# Mutations in a minibinder against a Methanosphaera conjugal transfer protein

The target was a conjugal transfer protein from an unclassified Methanosphaera.

Target sequence, possibly a single domain: MNSDIINTLFSNIDKIHTTQMGIGRIKRNLKLDLDDGDVVDYCIKRISEYDEVVLKGKNYYIHVDDMIFTVNKNSFTIITAHLK

Starting binder sequence: SLSEKERKELRIYFRGLIDAGDYYNMTKKEAAMFALVKEEIEKEPPPEKRVYRYRKGGEAVEVEENQ

The predicted pose of the binder on its target:
């Protein structure tokens, strides 16, 4: 059951994407100095290095160091990422 | 002037920000877009209570937030 959330998330990693508003929010929140076109690849790399994955309601919350990535469980859209 | 698809995408985005606790710090553009869908979001059913956790190197657990 719970290992299934990891299997589901990572079997859909090729669908992970974000929005234009999401790119801006992720860069501001995480203080990233990246071109907009590199933000999703950065997020996917960090998500793959997770410490913990929480599925609650409609979203995954992927904890990596002091960061949390929020990913919609149905569309695999990165909604935001922020520091704890 | 927003399509149904665009409205759905905005609802998903802003519901996600609220649920993540990352809804403060909105830009002026974000606040304007939120206003377009705010009432629809407020009418959404309560979130599911069941929480699944998987910690790398540990056992996965299921918890329920009943607070």
């Amino acid at each position: 059951m719970n290992s299934d959330i990891i299997n589901t998330l990572f079997s859909n990693i090729d669908k992970i994407h974000t929005t234009q508003m999401g790119i801006g929010r992720i860069k501001r929140n995480l203080k990233l100095d990246l071109d907009d076109g590199d933000v999703v690849d950065y997020c996917i790399k960090r998500i793959s290095e997770y410490d913990e994955v929480v599925l609650k309601g409609k979203n995954y919350y992927i904890h990596v160091d002091d960061m949390i990535f929020t990913v919609n469980k149905n569309s695999f859209t990165i909604i935001t990422a922020h520091l704890k | 002037s927003l399509s149904e698809k665009e409205r759905k995408e905005l609802r998903i985005y802003f519901r996600g920000l609220i649920d993540a606790g990352d809804y403060y710090n909105m830009t002026k553009k974000e606040a304007a877009m939120f206003a377009l869908v705010k009432e629809e979001i407020e009418k959404e059913p309560p979130p599911e209570k069941r929480v699944y956790r998987y910690r790398k190197g540990g056992e996965a657990v299921e918890v329920e937030e009943n607070q």

All structures and effects on binding were predicted by computation, and none was measured experimentally.

## Design 1: Y52M and K56D

Y52M replaced a strand tyrosine resting against target Asn2, Ile5 and Leu55, and K56D a loop lysine that lay on target Tyr50 and hydrogen-bonded to its backbone. The design was predicted to bind far worse than the starting sequence. Backbone pairing survived, but Met52 packed only against Ile5, and Asp56 lost Tyr50. Either loss could have loosened the strand.

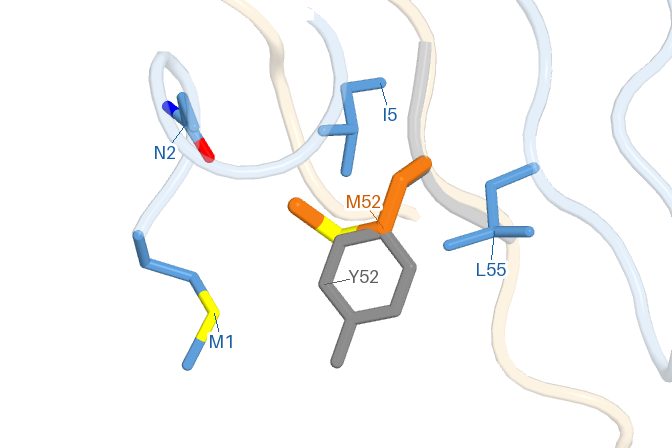
Y52M beside target Met1, Asn2, Ile5 and Leu55, with the old side chain gray, the new one orange and target residues blue. Here and below, any dashes link polar atoms that lie close in one sampled model; the discussion ignores those that don't recur across predictions.

## Design 2: T27D, E44V and Y54E

T27D and E44V changed loop residues that grazed target Arg28 and Lys58, respectively, while Y54E removed a strand ring lying against target Ser3, Ile5, Ile6 and Tyr50. The combination came out behind in the prediction. Asp27 gained a salt bridge to Arg28, but Glu54 lost Ser3 and Tyr50, and binder Lys56 lost its hydrogen bond to Tyr50. A carboxylate beside the target's isoleucines may have cost more than the bridge repaid.

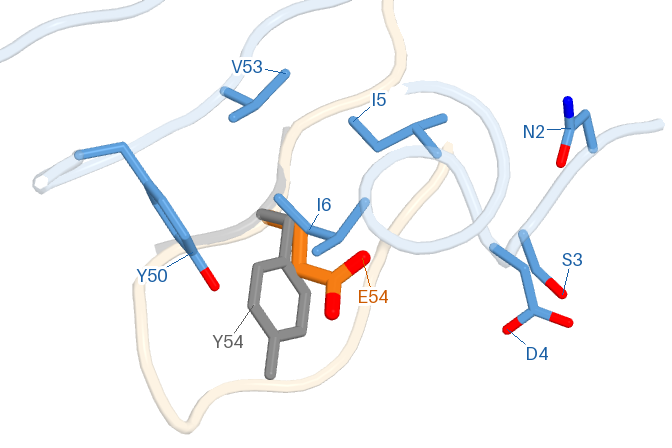
Y54E with target Ser3, Ile5, Ile6 and Tyr50.

## Design 3: E44M, E48S and V51M

E44M and E48S removed loop glutamates, the first brushing target Lys58 and the second salt-bridged to target Lys73. V51M lengthened a strand residue resting on target Lys56. Predicted binding improved, and this design became the parent sequence. Met51 reached target Val54 as well as Lys56, although the Lys73 bridge disappeared and binder Ile12 left target Asn72. Broader hydrophobic contact along the strand was a plausible cause, but no mutation was tested alone.

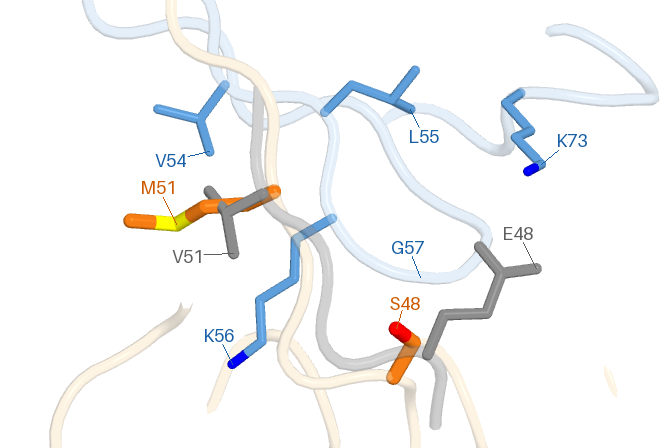
V51M and E48S with target Val54, Lys56, Gly57 and Lys73.

## Design 4: D19E and K29E

D19E extended a first-helix aspartate lying loosely against target Asn59 and Tyr61, and K29E reversed a second-helix charge with no lasting target contact. The pair was predicted to bind worse than the parent sequence. Glu19 gained a hydrogen bond to Asn59 and Glu29 remained free, so the contacts did not explain the decline.

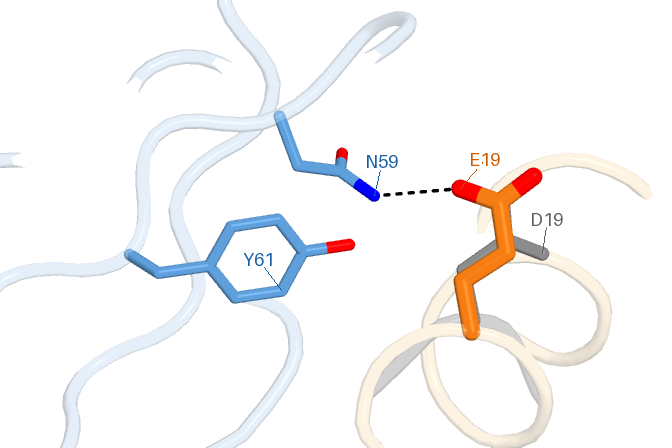
D19E beside target Asn59 and Tyr61.

## Design 5: D22T and E65D

D22T altered a loop aspartate that formed a salt bridge with target Arg25, hydrogen-bonded to Arg25, Asn29 and Thr80, and leaned on His82. E65D shortened a loop residue without a stable partner in the parent sequence. In the prediction, the design fell far behind. Thr22 retained only His82, and Asp65 stayed unengaged. Losing the polar network around the carboxylate was the likelier cause.

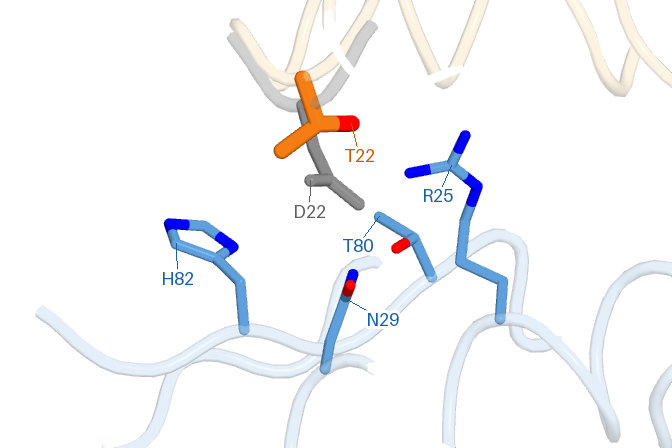
D22T among target Arg25, Asn29, Thr80 and His82.

## Design 6: A20V and D22E

A20V enlarged a helical alanine facing target Thr70, while D22E lengthened the aspartate held by target Arg25, Asn29 and Thr80. Binding was predicted to be worse. Val20 added contact with target Tyr61, but Glu22 held no partner consistently, and binder Glu30 lost its bridge to target Arg28. Charge alone seemed insufficient at position 22, although the bulkier valine might also have displaced the loop.

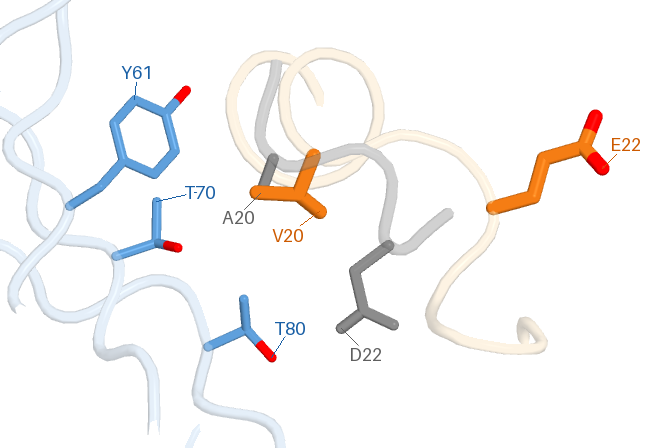
D22E and A20V with target Tyr61, Thr70 and Thr80, the old binder superimposed on the new pose.

## Design 7: A20P and Y54F

A20P placed proline in the helix beside target Thr70, and Y54F removed the hydroxyl from the ring contacting target Ser3, Ile5, Ile6 and Tyr50. This variant came out far behind in the prediction. Pro20 touched target Tyr61 instead, Phe54 lost Ser3 and Ile5, and binder Asp22 no longer nestled against target Thr80 and His82. Proline, which cannot donate a backbone hydrogen bond, may have distorted the approach to that loop.

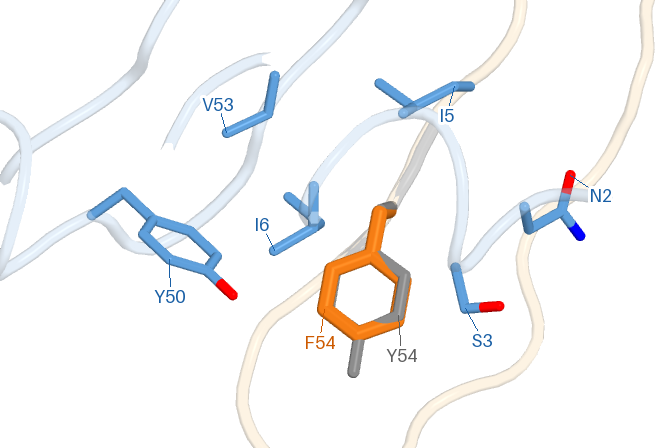
Y54F with target Ser3, Ile5, Ile6 and Tyr50.

## Design 8: M26L and Y52I

M26L changed a loop residue skimming target Arg25, and Y52I replaced the strand tyrosine, which now lay against target Leu55. Predicted binding was about the same, and the parent sequence was retained. Leu26 remained marginal, while Ile52 met target Ile5 and kept the backbone bond to Leu55. An aromatic ring therefore appeared dispensable here.

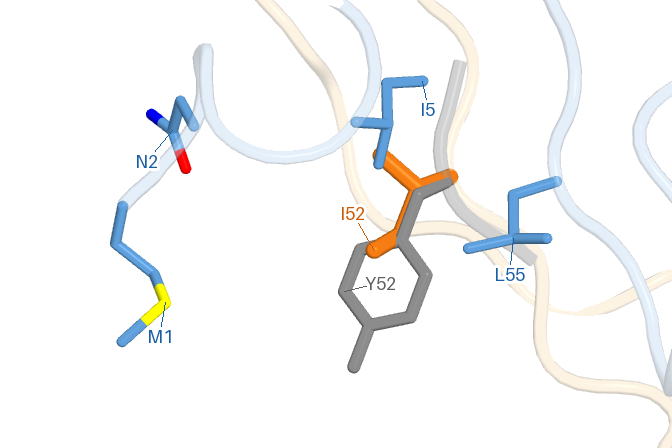
Y52I with target Met1, Asn2, Ile5 and Leu55.

## Design 9: D19W and E30D

D19W put a large ring where aspartate had brushed target Asn59 and Tyr61. E30D shortened the second-helix glutamate that bridged target Arg25 and Arg28. The design was predicted to bind far worse. It could not be placed reliably on the target, so crowding by tryptophan and insufficient reach by aspartate both remained conjectures.

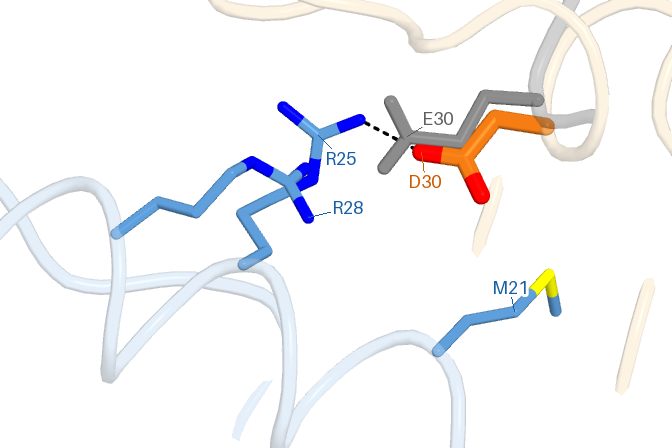
E30D with target Met21, Arg25 and Arg28.

## Design 10: Y54Q and G58E

Y54Q substituted an amide for the ring against target Ser3, Ile5, Ile6 and Tyr50, and G58E altered a loop glycine with no regular partner. The pair came out ahead in the prediction and was carried into the parent sequence. Gln54 hydrogen-bonded to target Asp4 and the backbone of Ile5 and Ile6, while preserving strand pairing with target Val53. Glu58 remained off the interface. A neutral amide, able to donate and accept hydrogen bonds, probably suited the exposed backbone at the start of this target helix, though G58E may have contributed.

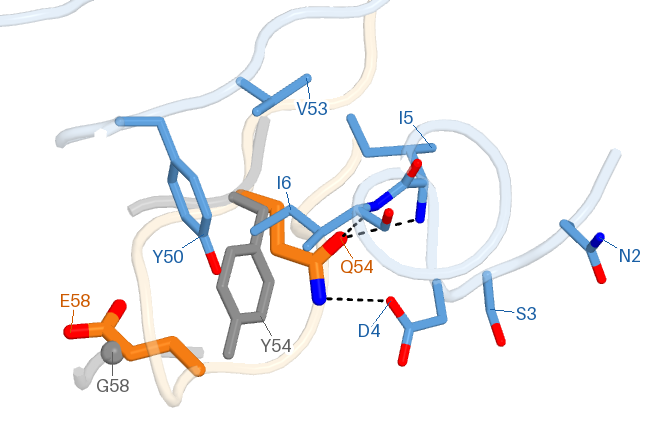
Y54Q and G58E with target Asp4, Ile5, Ile6 and Val53.

## Design 11: D19E and D22Q

D19E again lengthened the aspartate near target Asn59 and Tyr61, now alongside D22Q, which neutralized the loop's partner for target Arg25. The prediction put this design behind the parent sequence. Glu19 reached the backbone of target Lys58. Gln22 kept its packing and its backbone bond to Arg25, but lost the salt bridge and the hydrogen bonds to target Asn29 and Thr80, suggesting that an amide could not stand in for the short carboxylate.

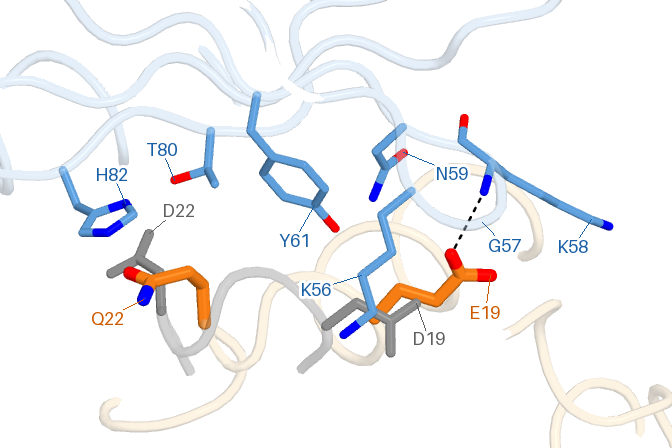
D22Q and D19E with target Lys58, Asn59, Tyr61, Thr80 and His82.

## Design 12: R15S and Y24E

R15S trimmed a helical arginine with no persistent contact, and Y24E replaced a loop tyrosine whose backbone bonded to target Arg25. The design came out roughly level in the prediction and was not adopted. Ser15 hydrogen-bonded to target Lys58 and binder Ile12 regained target Asn72, whereas Glu24 only grazed Arg25. These gains and losses may have cancelled.

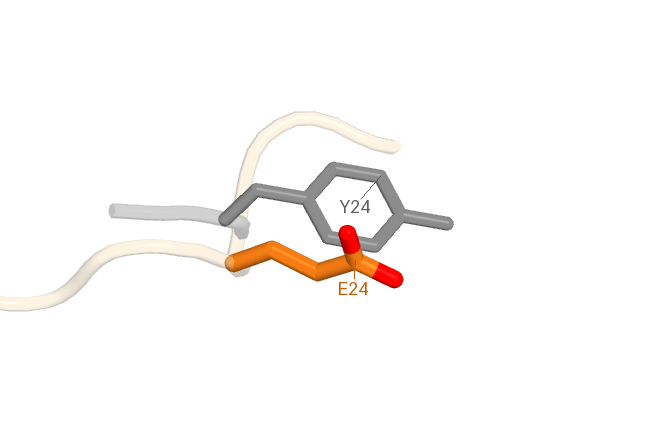
Y24E, with no target residue near enough to show.

## Design 13: Y13H, Q54N and K56M

Y13H changed a helical ring lying on target Met21 and Ile79, Q54N shortened the amide bonded to target Asp4, Ile5 and Ile6, and K56M removed the charge beside target Tyr50. Predicted binding was far worse. No dependable arrangement of the complex emerged, so the damage could not be traced, though both the helix and the strand may have lost their hold.

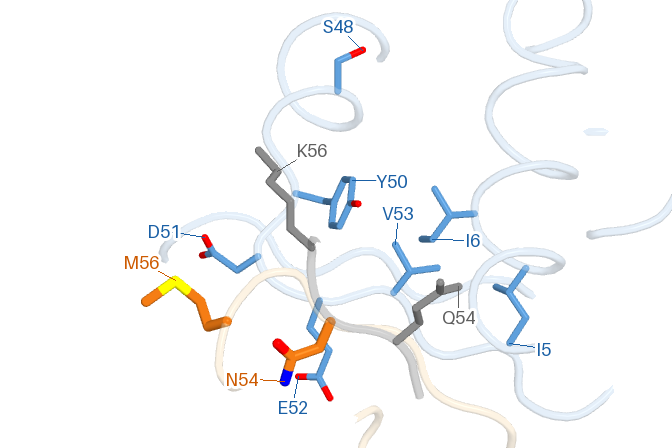
Q54N and K56M with target Ile5, Ile6, Tyr50 and Asp51.

## Design 14: D19N and K56L

D19N neutralized the aspartate at the edge of target Asn59 and Tyr61, while K56L replaced the lysine resting on target Tyr50. The variant fell far behind in the prediction, and its position on the target was uncertain. Lysine's charge might have complemented nearby target Asp51, but an effect of D19N could not be excluded.

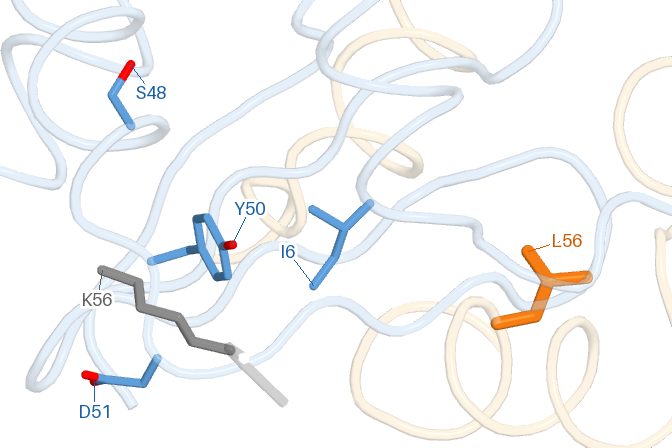
K56L with target Ile6, Tyr50 and Asp51, the variant superimposed on the earlier design's pose.

## Design 15: L10E and L17V

L10E and L17V changed first-helix leucines, the former lightly touching target Met21 and the latter seated against target Arg25, Ile79 and Thr80. The result was predicted to bind far worse. Glu10 stayed peripheral and Val17 reached only Arg25. Despite some new contacts nearby, binder Asp22 lost target His82, and binder Arg53 its bridge to target Glu52. Valine was probably too short to fill leucine's place.

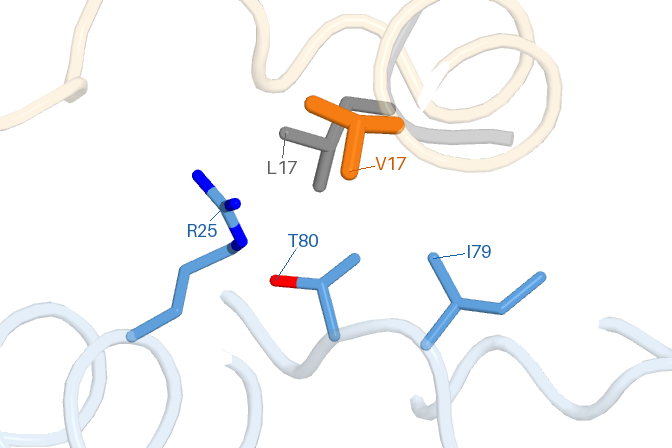
L17V against target Arg25, Ile79 and Thr80.

## Design 16: L10F and D19Y

L10F introduced a ring where leucine skimmed target Met21, and D19Y another where aspartate skimmed target Asn59 and Tyr61. Together they came out far behind in the prediction. Phe10 settled against Met21 and Tyr19 scarcely met Tyr61, while binder Tyr24 lost its bond to target Arg25 and binder Arg53 its bridge to target Glu52. The added bulk may have shifted the binder, but the local contacts explained little.

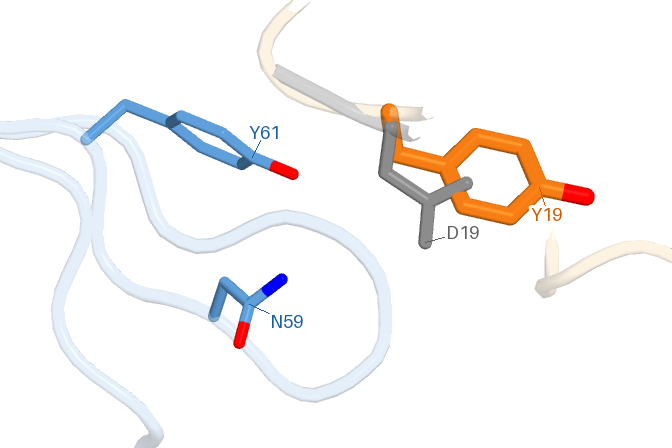
D19Y beside target Asn59 and Tyr61.

## Design 17: K5A and Y23F

K5A in the first helix and Y23F in the following loop changed residues with no sustained target contact. This design was predicted to bind better and became the parent sequence. Neither new side chain engaged the target, although binder Tyr13 recovered a hydrogen bond to target Arg25. Any benefit was presumably indirect, perhaps through alanine's preference for helices or a better-positioned loop.

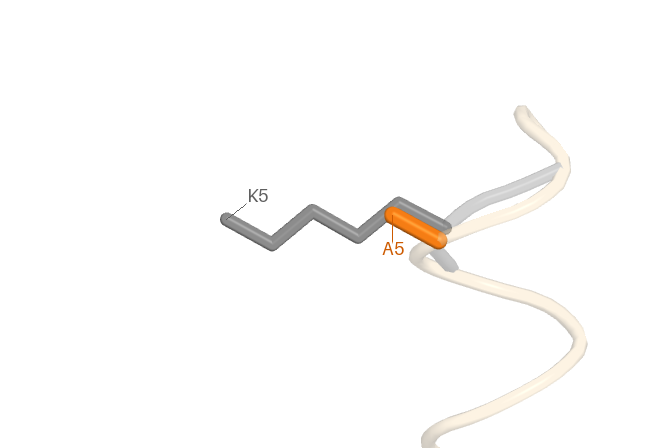
K5A, with no target residue close enough to appear.

## Design 18: D22H and A60W

D22H replaced the aspartate engaging target Arg25, Asn29, Thr80 and His82, and A60W enlarged a loop alanine paired with the backbone of target Ser3. The prediction placed the design far behind. His22 held only His82, Trp60 traded Ser3 for target Asp4 and Ile5, and binder Ala20, Tyr52 and Arg53 also lost contacts. Disruption of the aspartate's network probably contributed, possibly compounded by tryptophan's bulk.

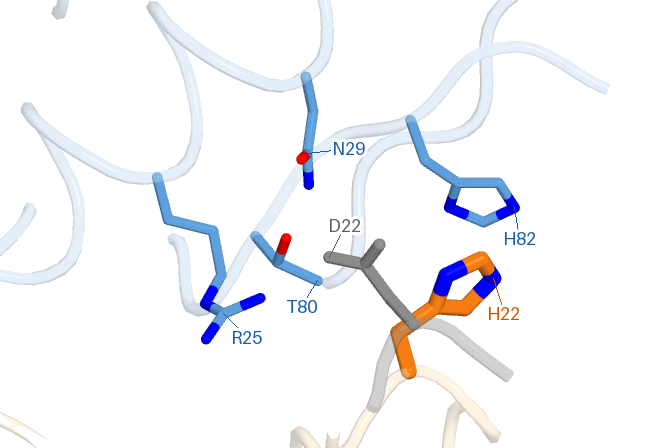
D22H among target Arg25, Asn29, Thr80 and His82.

## Design 19: A20S and K56R

A20S added a hydroxyl to the alanine on target Thr70, and K56R exchanged the lysine on target Tyr50 for another long cation. Predicted binding was essentially unchanged, and neither mutation was kept. Ser20 preserved the Thr70 contact, while Arg56 stayed against Tyr50 and added hydrogen bonds to the backbone of target Ser48 and Tyr50. Small size at position 20 and a long, positive side chain at 56 appeared sufficient.

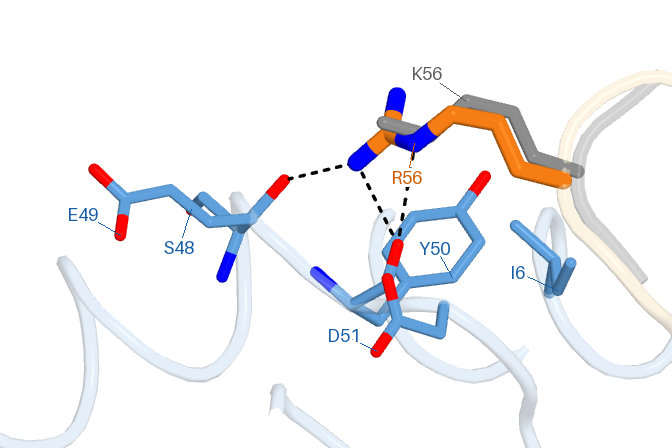
K56R with target Ser48, Tyr50 and Asp51.

## The final sequence and the target's preferences

Design 17 was the best overall, carrying K5A, Y23F, E44M, E48S, V51M, Y54Q and G58E. It was predicted to bind far better than the starting binder, with a confidently modelled interface.

Final binder sequence: SLSEAERKELRIYFRGLIDAGDFYNMTKKEAAMFALVKEEIEKMPPPSKRMYRQRKGEEAVEVEENQ

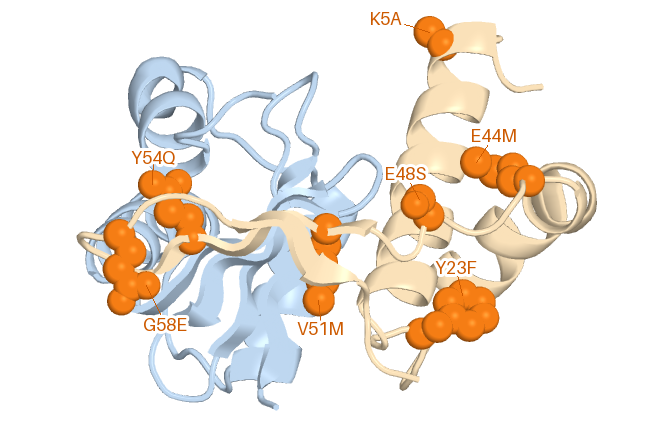
The final complex, with the target pale blue, the binder pale orange and side chains differing from the start as orange spheres.

The predictions favored a binder that held two regions of the target, although mutations always came in groups and individual preferences remained inferences. Around target Arg25, they favored aspartate at binder position 22, whose every replacement accompanied a decline, and retained Glu30 reaching target Arg25 and Arg28. On the binder's first helix, Tyr13 and Leu17 supplied bulky packing against target Met21, Ile79 and Thr80, and a small alanine or serine at position 20 suited target Thr70.

Along the target strand from Asp51 to Lys56, the predictions favored backbone pairing supported by methionine at binder position 51, tyrosine or isoleucine at 52, glutamine at 54, and lysine or arginine at 56. Binder Arg53 and Arg55 complemented target Glu52 but were never varied. The changes to avoid, on this computed evidence, were replacing binder Asp22 or Asp19, shortening Leu17 or Glu30, placing valine or proline at 20, and removing the positive charge at 56.